The target is a bacterial DUF433 domain-containing protein: MKNGIDGILVSSPETCGGRIRIDGTRITVQQIAVWYKQGYSPEELADHYPHLTLAQVYTALAYYHANKSEIETALVYEKQEAERLEREYMKMRSRNHADSLIC

The starting design is a 94-residue minibinder: QRALKEFLKNEKVREIFKEPESQAFLGMLYIGVIKGNEELFNNNISRLSREISKRGLSSEASALLRYFSDPSEQKEALIELLDYLGISIDDLLQ

Here is the predicted structure of the unmutated complex.
């Protein structure tokens, strides 16, 4: 049964915060969903990311659709946190650059 | 890691990483690593890869994505990249 889909997706407490991912990678189903929602086709993802196969991408997308509410909620939280961190960093960096130019 | 250093032998790639916008992306990569925020990390890898690809360096852009694809080495790989470029983590955070 080497061509089955069992074992394509795994989770473990110590990897990616326990989020479900493609076995042998740190690419979470969440990340596949993000790329898919940005408009990348499964074929494009498998072509552009050399450690991804089409079977892995489709299995991740199937999982995403079966668990969409949970994954979308996690994505909103992580996106909000990423935006907050980015704003704080960019504000700090602009201030530091202005100070450097004045001095 | 060996592949990252080989890709950086391209002077155009090194120049791109020294641009102020790219340094901001590098700072956000580091924050993504220390806060454990994969969206922040991956967004900024993509931004850097896009900057390289826009200059016709598609092979180098792909190599960057591959190099940072192993989560167990992302922090060490980023530190090695910054050291190679002569960019201080402290400067990125200040």
């Amino acid at each position: 049964m080497k061509n089955g889909i069992d074992g394509i997706l795994v989770s473990s407490p110590e990897t990616c915060g326990g989020r479900i991912r493609i076995d042998g990678t740190r690419i979470t189903v969440q990340q596949i969903a993000v790329w898919y929602k940005q408009g990348y086709s499964p074929e494009e993802l498998a072509d552009h990311y050399p450690h991804l196969t089409l079977a892995q991408v489709y299995t991740a997308l199937a999982y995403y659709h079966a668990n969409k509410s949970e994954i979308e909620t996690a994505l909103v939280y992580e996106k909000q946190e990423a935006e907050r961190l980015e704003r704080e960093y960019m504000k700090m960096r602009s201030r530091n650059h202005a100070d450097s130019l004045i001095c | 890691q060996r592949a990252l250093k080989e890709f950086l032998k391209n002077e155009k790639v090194r120049e791109i990483f020294k641009e102020p916008e790219s340094q901001a992306f590098l700072g956000m990569l580091y924050i993504g690593v220390i806060k454990g925020n994969e969206e922040l990390f991956n967004n900024n890898i993509s931004r850097l890869s896009r900057e390289i690809s826009k200059r016709g360096l598609s092979s180098e852009a792909s190599a960057l994505l591959r190099y940072f694809s192993d989560p167990s080495e992302q922090k060490e790989a980023l530190i090695e990249l910054l050291d190679y470029l002569g960019i201080s983590i402290d400067d990125l955070l200040q």

The site is largely helical. The binder's second helix lies along target Leu85, Glu86, Tyr89, Met90 and Arg93, while its third helix meets target residues including Gln31, Glu78, Lys79 and Ala82. All structures and binding changes here are computational predictions, not experimental observations. Each step makes one or more swaps in the working design, the best binder so far.

What does Glu38Ile do at the start of the third helix? Predicted affinity is about unchanged, and the swap is not kept. Isoleucine preserves the backbone hydrogen bond to target Glu78 and rests against target Gln31, but binder Asn42 loses its hydrogen bond to that glutamine. The gain and loss may cancel.

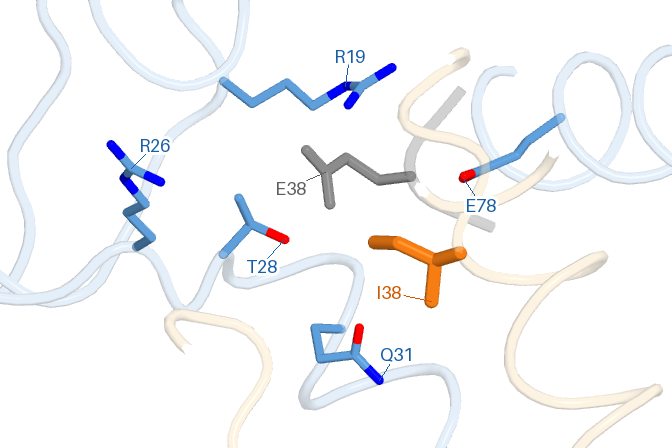
Glu38Ile, with the old side chain gray, the new one orange, and target residues including Gln31 and Glu78 blue. These views use one predicted model apiece and draw its polar contacts as dashes; the text follows the consensus of the predictions, so the two can differ.

How does Leu65Phe fare in the fourth helix? The predicted effect is neutral, so leucine stays. Leucine only grazes target Tyr49, and the larger aromatic ring finds no lasting partner.

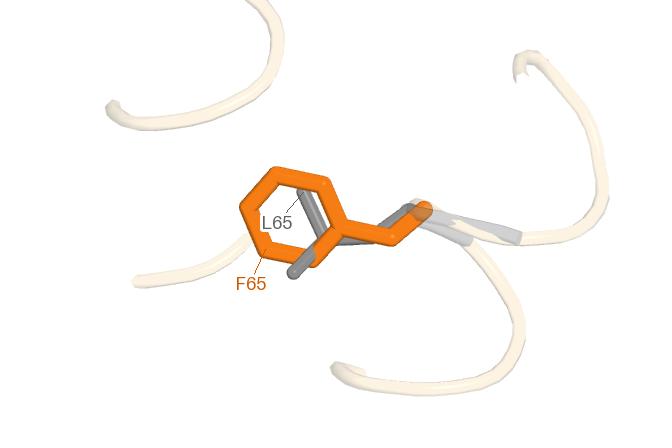
Leu65Phe, with the old binder overlaid on the new pose and no target residue close enough to draw.

What follows from Arg47Phe+Leu92Met, in the third and sixth helices? Predicted affinity decreases sharply, and both are discarded. Previously, binder Arg47 forms a salt bridge with target Glu86, and binder Leu92 makes a backbone hydrogen bond to target Tyr89. The variant cannot be placed reliably on the target. Losing the charge pair is a plausible cause, though neither swap is tested alone.

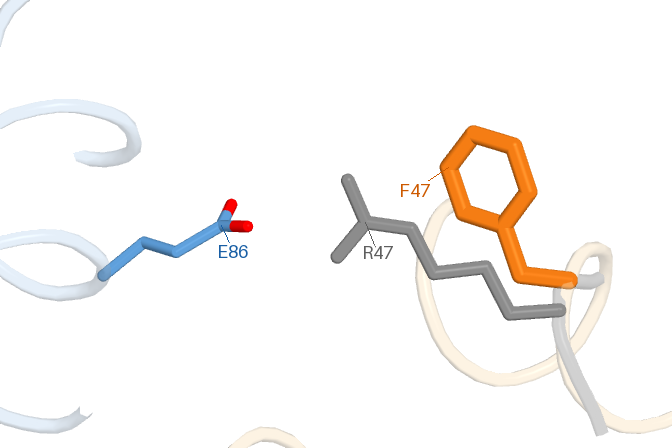
Arg47Phe overlaid on the earlier design's pose, beside target Glu86.

What about Met28Arg+Glu38Val+Glu39Val, across the second and third helices? The trio is predicted to boost binding and enters the working design. Arg28 keeps methionine's contacts with target Glu86 and Tyr89 and adds a salt bridge to the glutamate. Val38 gains contact with target Gln31, while Val39 still lies against target Glu78, Lys79 and Ala82. Removing negative charges near target Glu78 may help, but the credit cannot be divided.

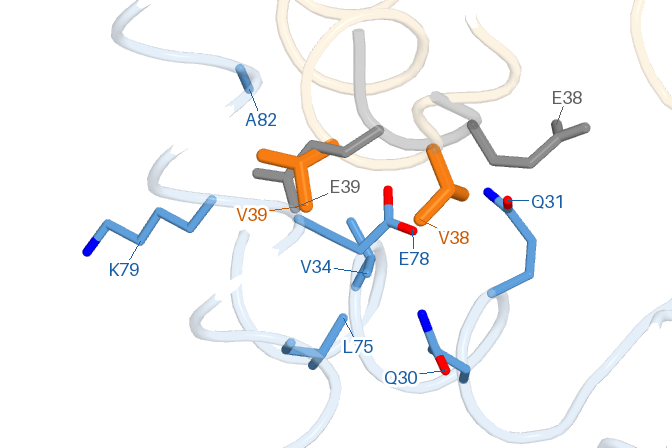
Glu38Val and Glu39Val among target residues including Gln31, Glu78, Lys79 and Ala82.

Where does Gln23Glu+Asn42Glu+Leu92Val lead? The predicted effect is negative, and the working design stands. Binder Glu42, in the third helix, gains hydrogen bonds to target Gln31 and Trp35, while positions 23 and 92 interact as before and binder Arg66 leaves target Pro50. The contacts do not readily explain the decline, although partly burying a charge can cost more than new hydrogen bonds repay.

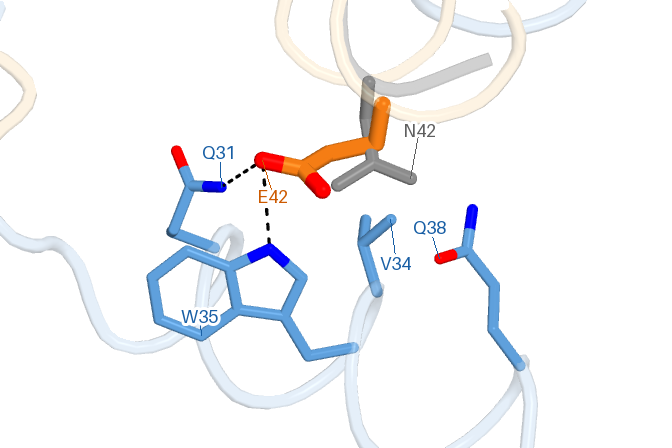
Asn42Glu beside target Gln31, Val34, Trp35 and Gln38.

What happens with Val39Tyr alone? Predicted affinity increases, and tyrosine is carried forward. It gives up valine's contact with target Ala82 but retains target Glu78 and Lys79, reaches target Val34 and Leu75, and hydrogen-bonds to target Lys37. The ring probably helps by spanning nonpolar surface on separate target helices, beyond valine's reach.

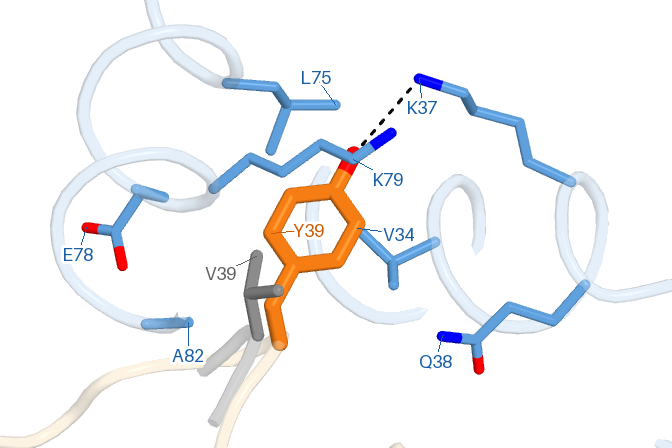
Val39Tyr with target residues including Val34, Lys37, Leu75, Glu78 and Lys79.

How does the design respond to Val38Ile+Leu65Ile? The predicted effect is positive, and both swaps stay. Binder Ile38 adds target Gln30 and Glu78 to valine's partners, Gln31 and Val34. Binder Ile65 keeps leucine's contact with target His48 and adds target Trp35. Closer nonpolar fit at either position, or both, may account for the gain.

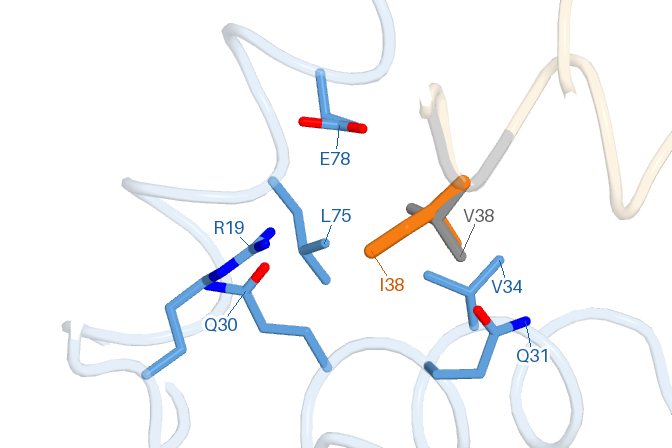
Val38Ile with target residues including Gln30, Gln31, Val34 and Glu78.

What comes of Ile38Lys+Asn42Lys? The pair is predicted to diminish binding greatly and is dropped. Binder Lys38 loses isoleucine's contacts with target Gln30 and Val34 and brings a positive charge near target Arg19. Binder Lys42 remains against target Val34 and Trp35 but lacks asparagine's hydrogen bond to target Gln31. Repulsion and poorer fit probably both contribute.

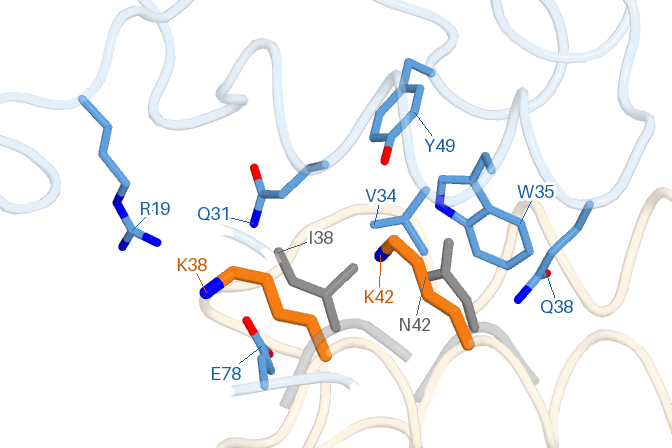
Ile38Lys and Asn42Lys with target residues including Arg19, Gln31, Val34 and Trp35.

And Ala24Asp+Ser46Asn, in the second and third helices? Predicted affinity increases, so both join the working design. Where alanine merely brushes target Tyr89, Asp24 touches target Met90 and forms a salt bridge with target Arg93. Asn46 keeps serine's hydrogen bond to target Tyr40, settles against that residue, and also bonds to target Gln38. Both the complementary charge and the longer amide seem suited to their surroundings, though their effects are not separated.

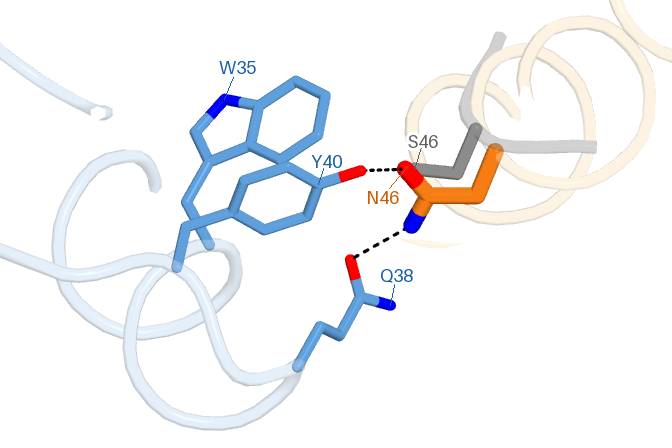
Ser46Asn beside target Trp35, Gln38 and Tyr40.

What is the effect of Tyr39Val+Leu93Phe+Gln94Asn? It is predicted to be negative, and none is retained. At the binder's tail, Phe93 turns glancing contacts with target Tyr89 and Met92 into firmer ones, while Asn94 loses a backbone hydrogen bond to target Arg93. Binder Val39 regains target Ala82 but surrenders target Val34 and Leu75, which may outweigh anything the tail gains.

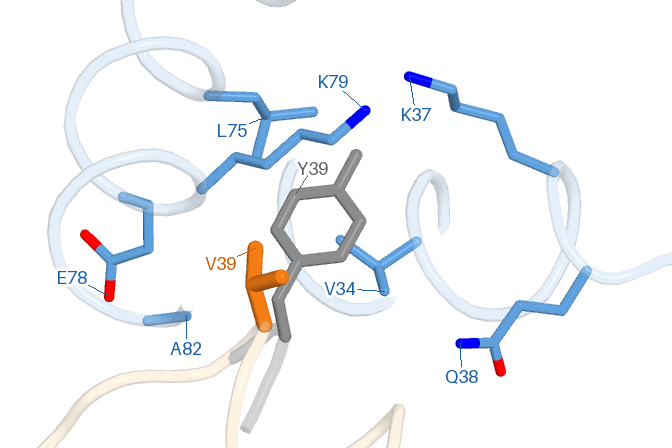
Tyr39Val with target residues including Val34, Leu75 and Ala82.

How does Gln23Lys+Asn42Ala turn out? Predicted affinity decreases, leaving the working design as it is. Binder position 23 remains at the fringe, near target Tyr89. Ala42 still touches target Trp35 but loses asparagine's contact with target Val34 and its hydrogen bond, in this design to target Gln38. That makes position 42 the likelier cause.

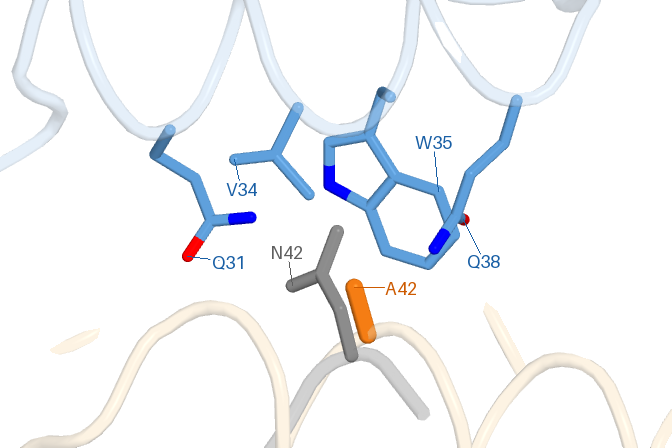
Asn42Ala beside target Gln31, Val34, Trp35 and Gln38.

What does Ile65Glu+Arg66Met+Leu92Ala bring? The predicted effect is strongly negative, and the set is rejected. Binder Ile65 lies against target Trp35, Tyr40 and His48, and binder Arg66 forms a salt bridge with target Asp47; neither replacement holds a stable contact. Ala92 keeps a backbone hydrogen bond to target Arg93 but loses that to target Tyr89. Releasing the fourth helix from its aromatic and acidic partners probably matters most.

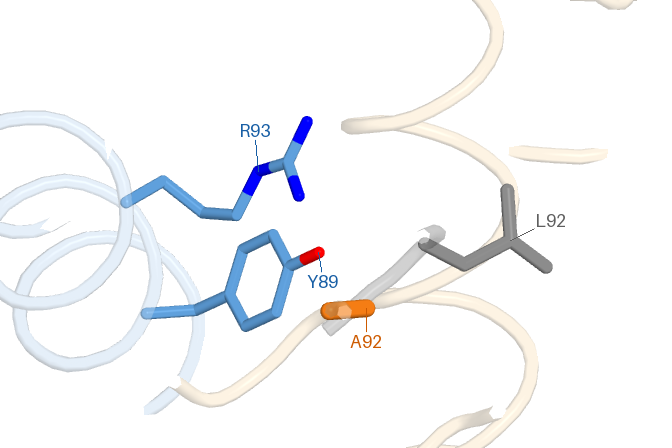
Leu92Ala beside target Tyr89 and Arg93.

What does Tyr39Val do by itself? It is predicted to diminish binding, so tyrosine remains. Valine again trades target Val34 and Leu75 for target Ala82, and binder Asn42 and Asn46 lose their hydrogen bonds to target Gln38. The ring may therefore help position the third helix as well as cover nonpolar surface.

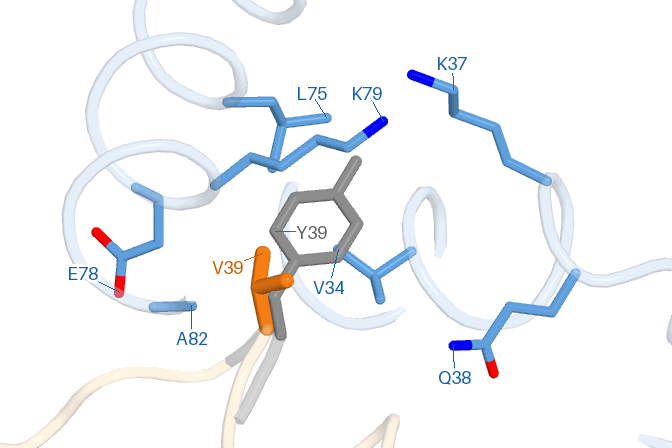
Tyr39Val with target residues including Val34, Gln38, Leu75 and Ala82.

How about Arg28Met+Glu73Lys+Glu80Asp? Predicted affinity holds roughly level, and the swaps are not adopted. Binder positions 73 and 80 make no consistent target contact before or after. Met28 loses the salt bridge to target Glu86 yet still lies along target Glu86, Tyr89 and Met90, suggesting that a long side chain matters more here than its charge.

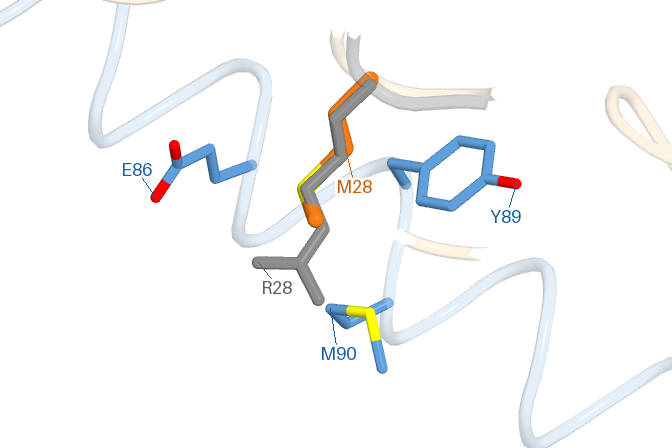
Arg28Met beside target Glu86, Tyr89 and Met90.

What results from Lys35Val+Asn43Gln+Ser72Asp? Predicted affinity decreases steeply, and all three are set aside. In the second helix, Val35 keeps lysine's contact with target Leu85, while Asp72, in a loop, gains a salt bridge to target Arg26. In the third helix, however, Gln43 loses asparagine's hydrogen bond to target Gln38. Its extra carbon may misplace the amide, although this step does not isolate that swap.

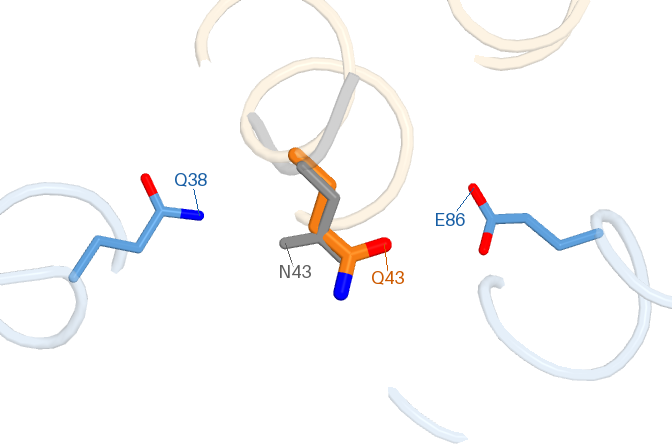
Asn43Gln with target Gln38 and Glu86.

What does Asn43Ile do alone? It is predicted to diminish binding severely, and asparagine stays. Isoleucine's side chain cannot hydrogen-bond to target Gln38 and only skims target Glu86. Binder Asn42 also loses its bond to target Gln38, and binder Tyr39 leaves target Val34 and Leu75. These wider changes suggest that Asn43 holds the third helix in register.

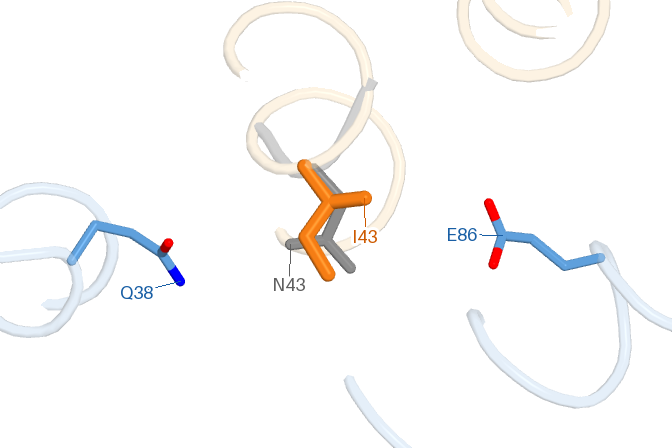
Asn43Ile with target Gln38 and Glu86.

The best design overall carries Ala24Asp+Met28Arg+Glu38Ile+Glu39Tyr+Ser46Asn+Leu65Ile. Its interface is modelled with confidence, and its predicted affinity is far above that of the start. Its sequence is: QRALKEFLKNEKVREIFKEPESQDFLGRLYIGVIKGNIYLFNNNINRLSREISKRGLSSEASALIRYFSDPSEQKEALIELLDYLGISIDDLLQ

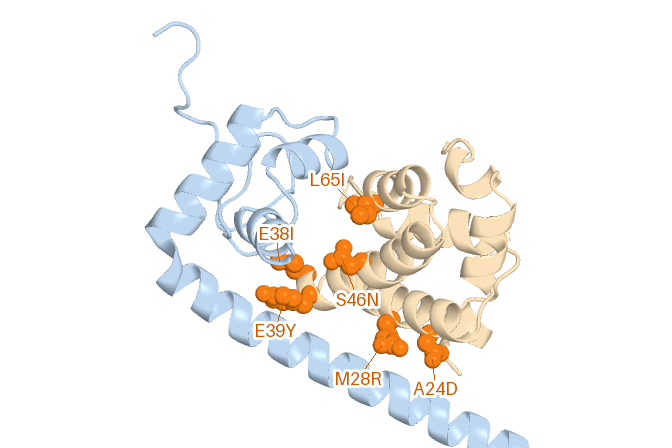
The final complex, with the target pale blue, the binder pale orange, and side chains that differ from the start as orange spheres.

Against this target, the predictions favor a third helix that combines nonpolar fit with neutral hydrogen bonding. Binder position 38 suits a branched hydrophobic residue such as isoleucine beside target Gln31 and Val34, and position 39 suits a tyrosine reaching target Val34 and Leu75. Asparagines at binder positions 42, 43 and 46 gather around target Gln38, with the clearest evidence for 43.

Around that core, the favored design sets binder Ile65 against target Trp35, Tyr40 and His48, and a long side chain at binder position 28 against target Tyr89. Binder Asp24, Arg47 and Arg66 pair with target Arg93, Glu86 and Asp47, respectively, though these positions are tested only in combinations. The predictions argue most directly against shrinking binder Tyr39 or replacing Asn43. The combined swaps also caution against lysine at binder position 38, a charged or very small residue at 42, an acid at 65, and removing the arginines at 47 and 66.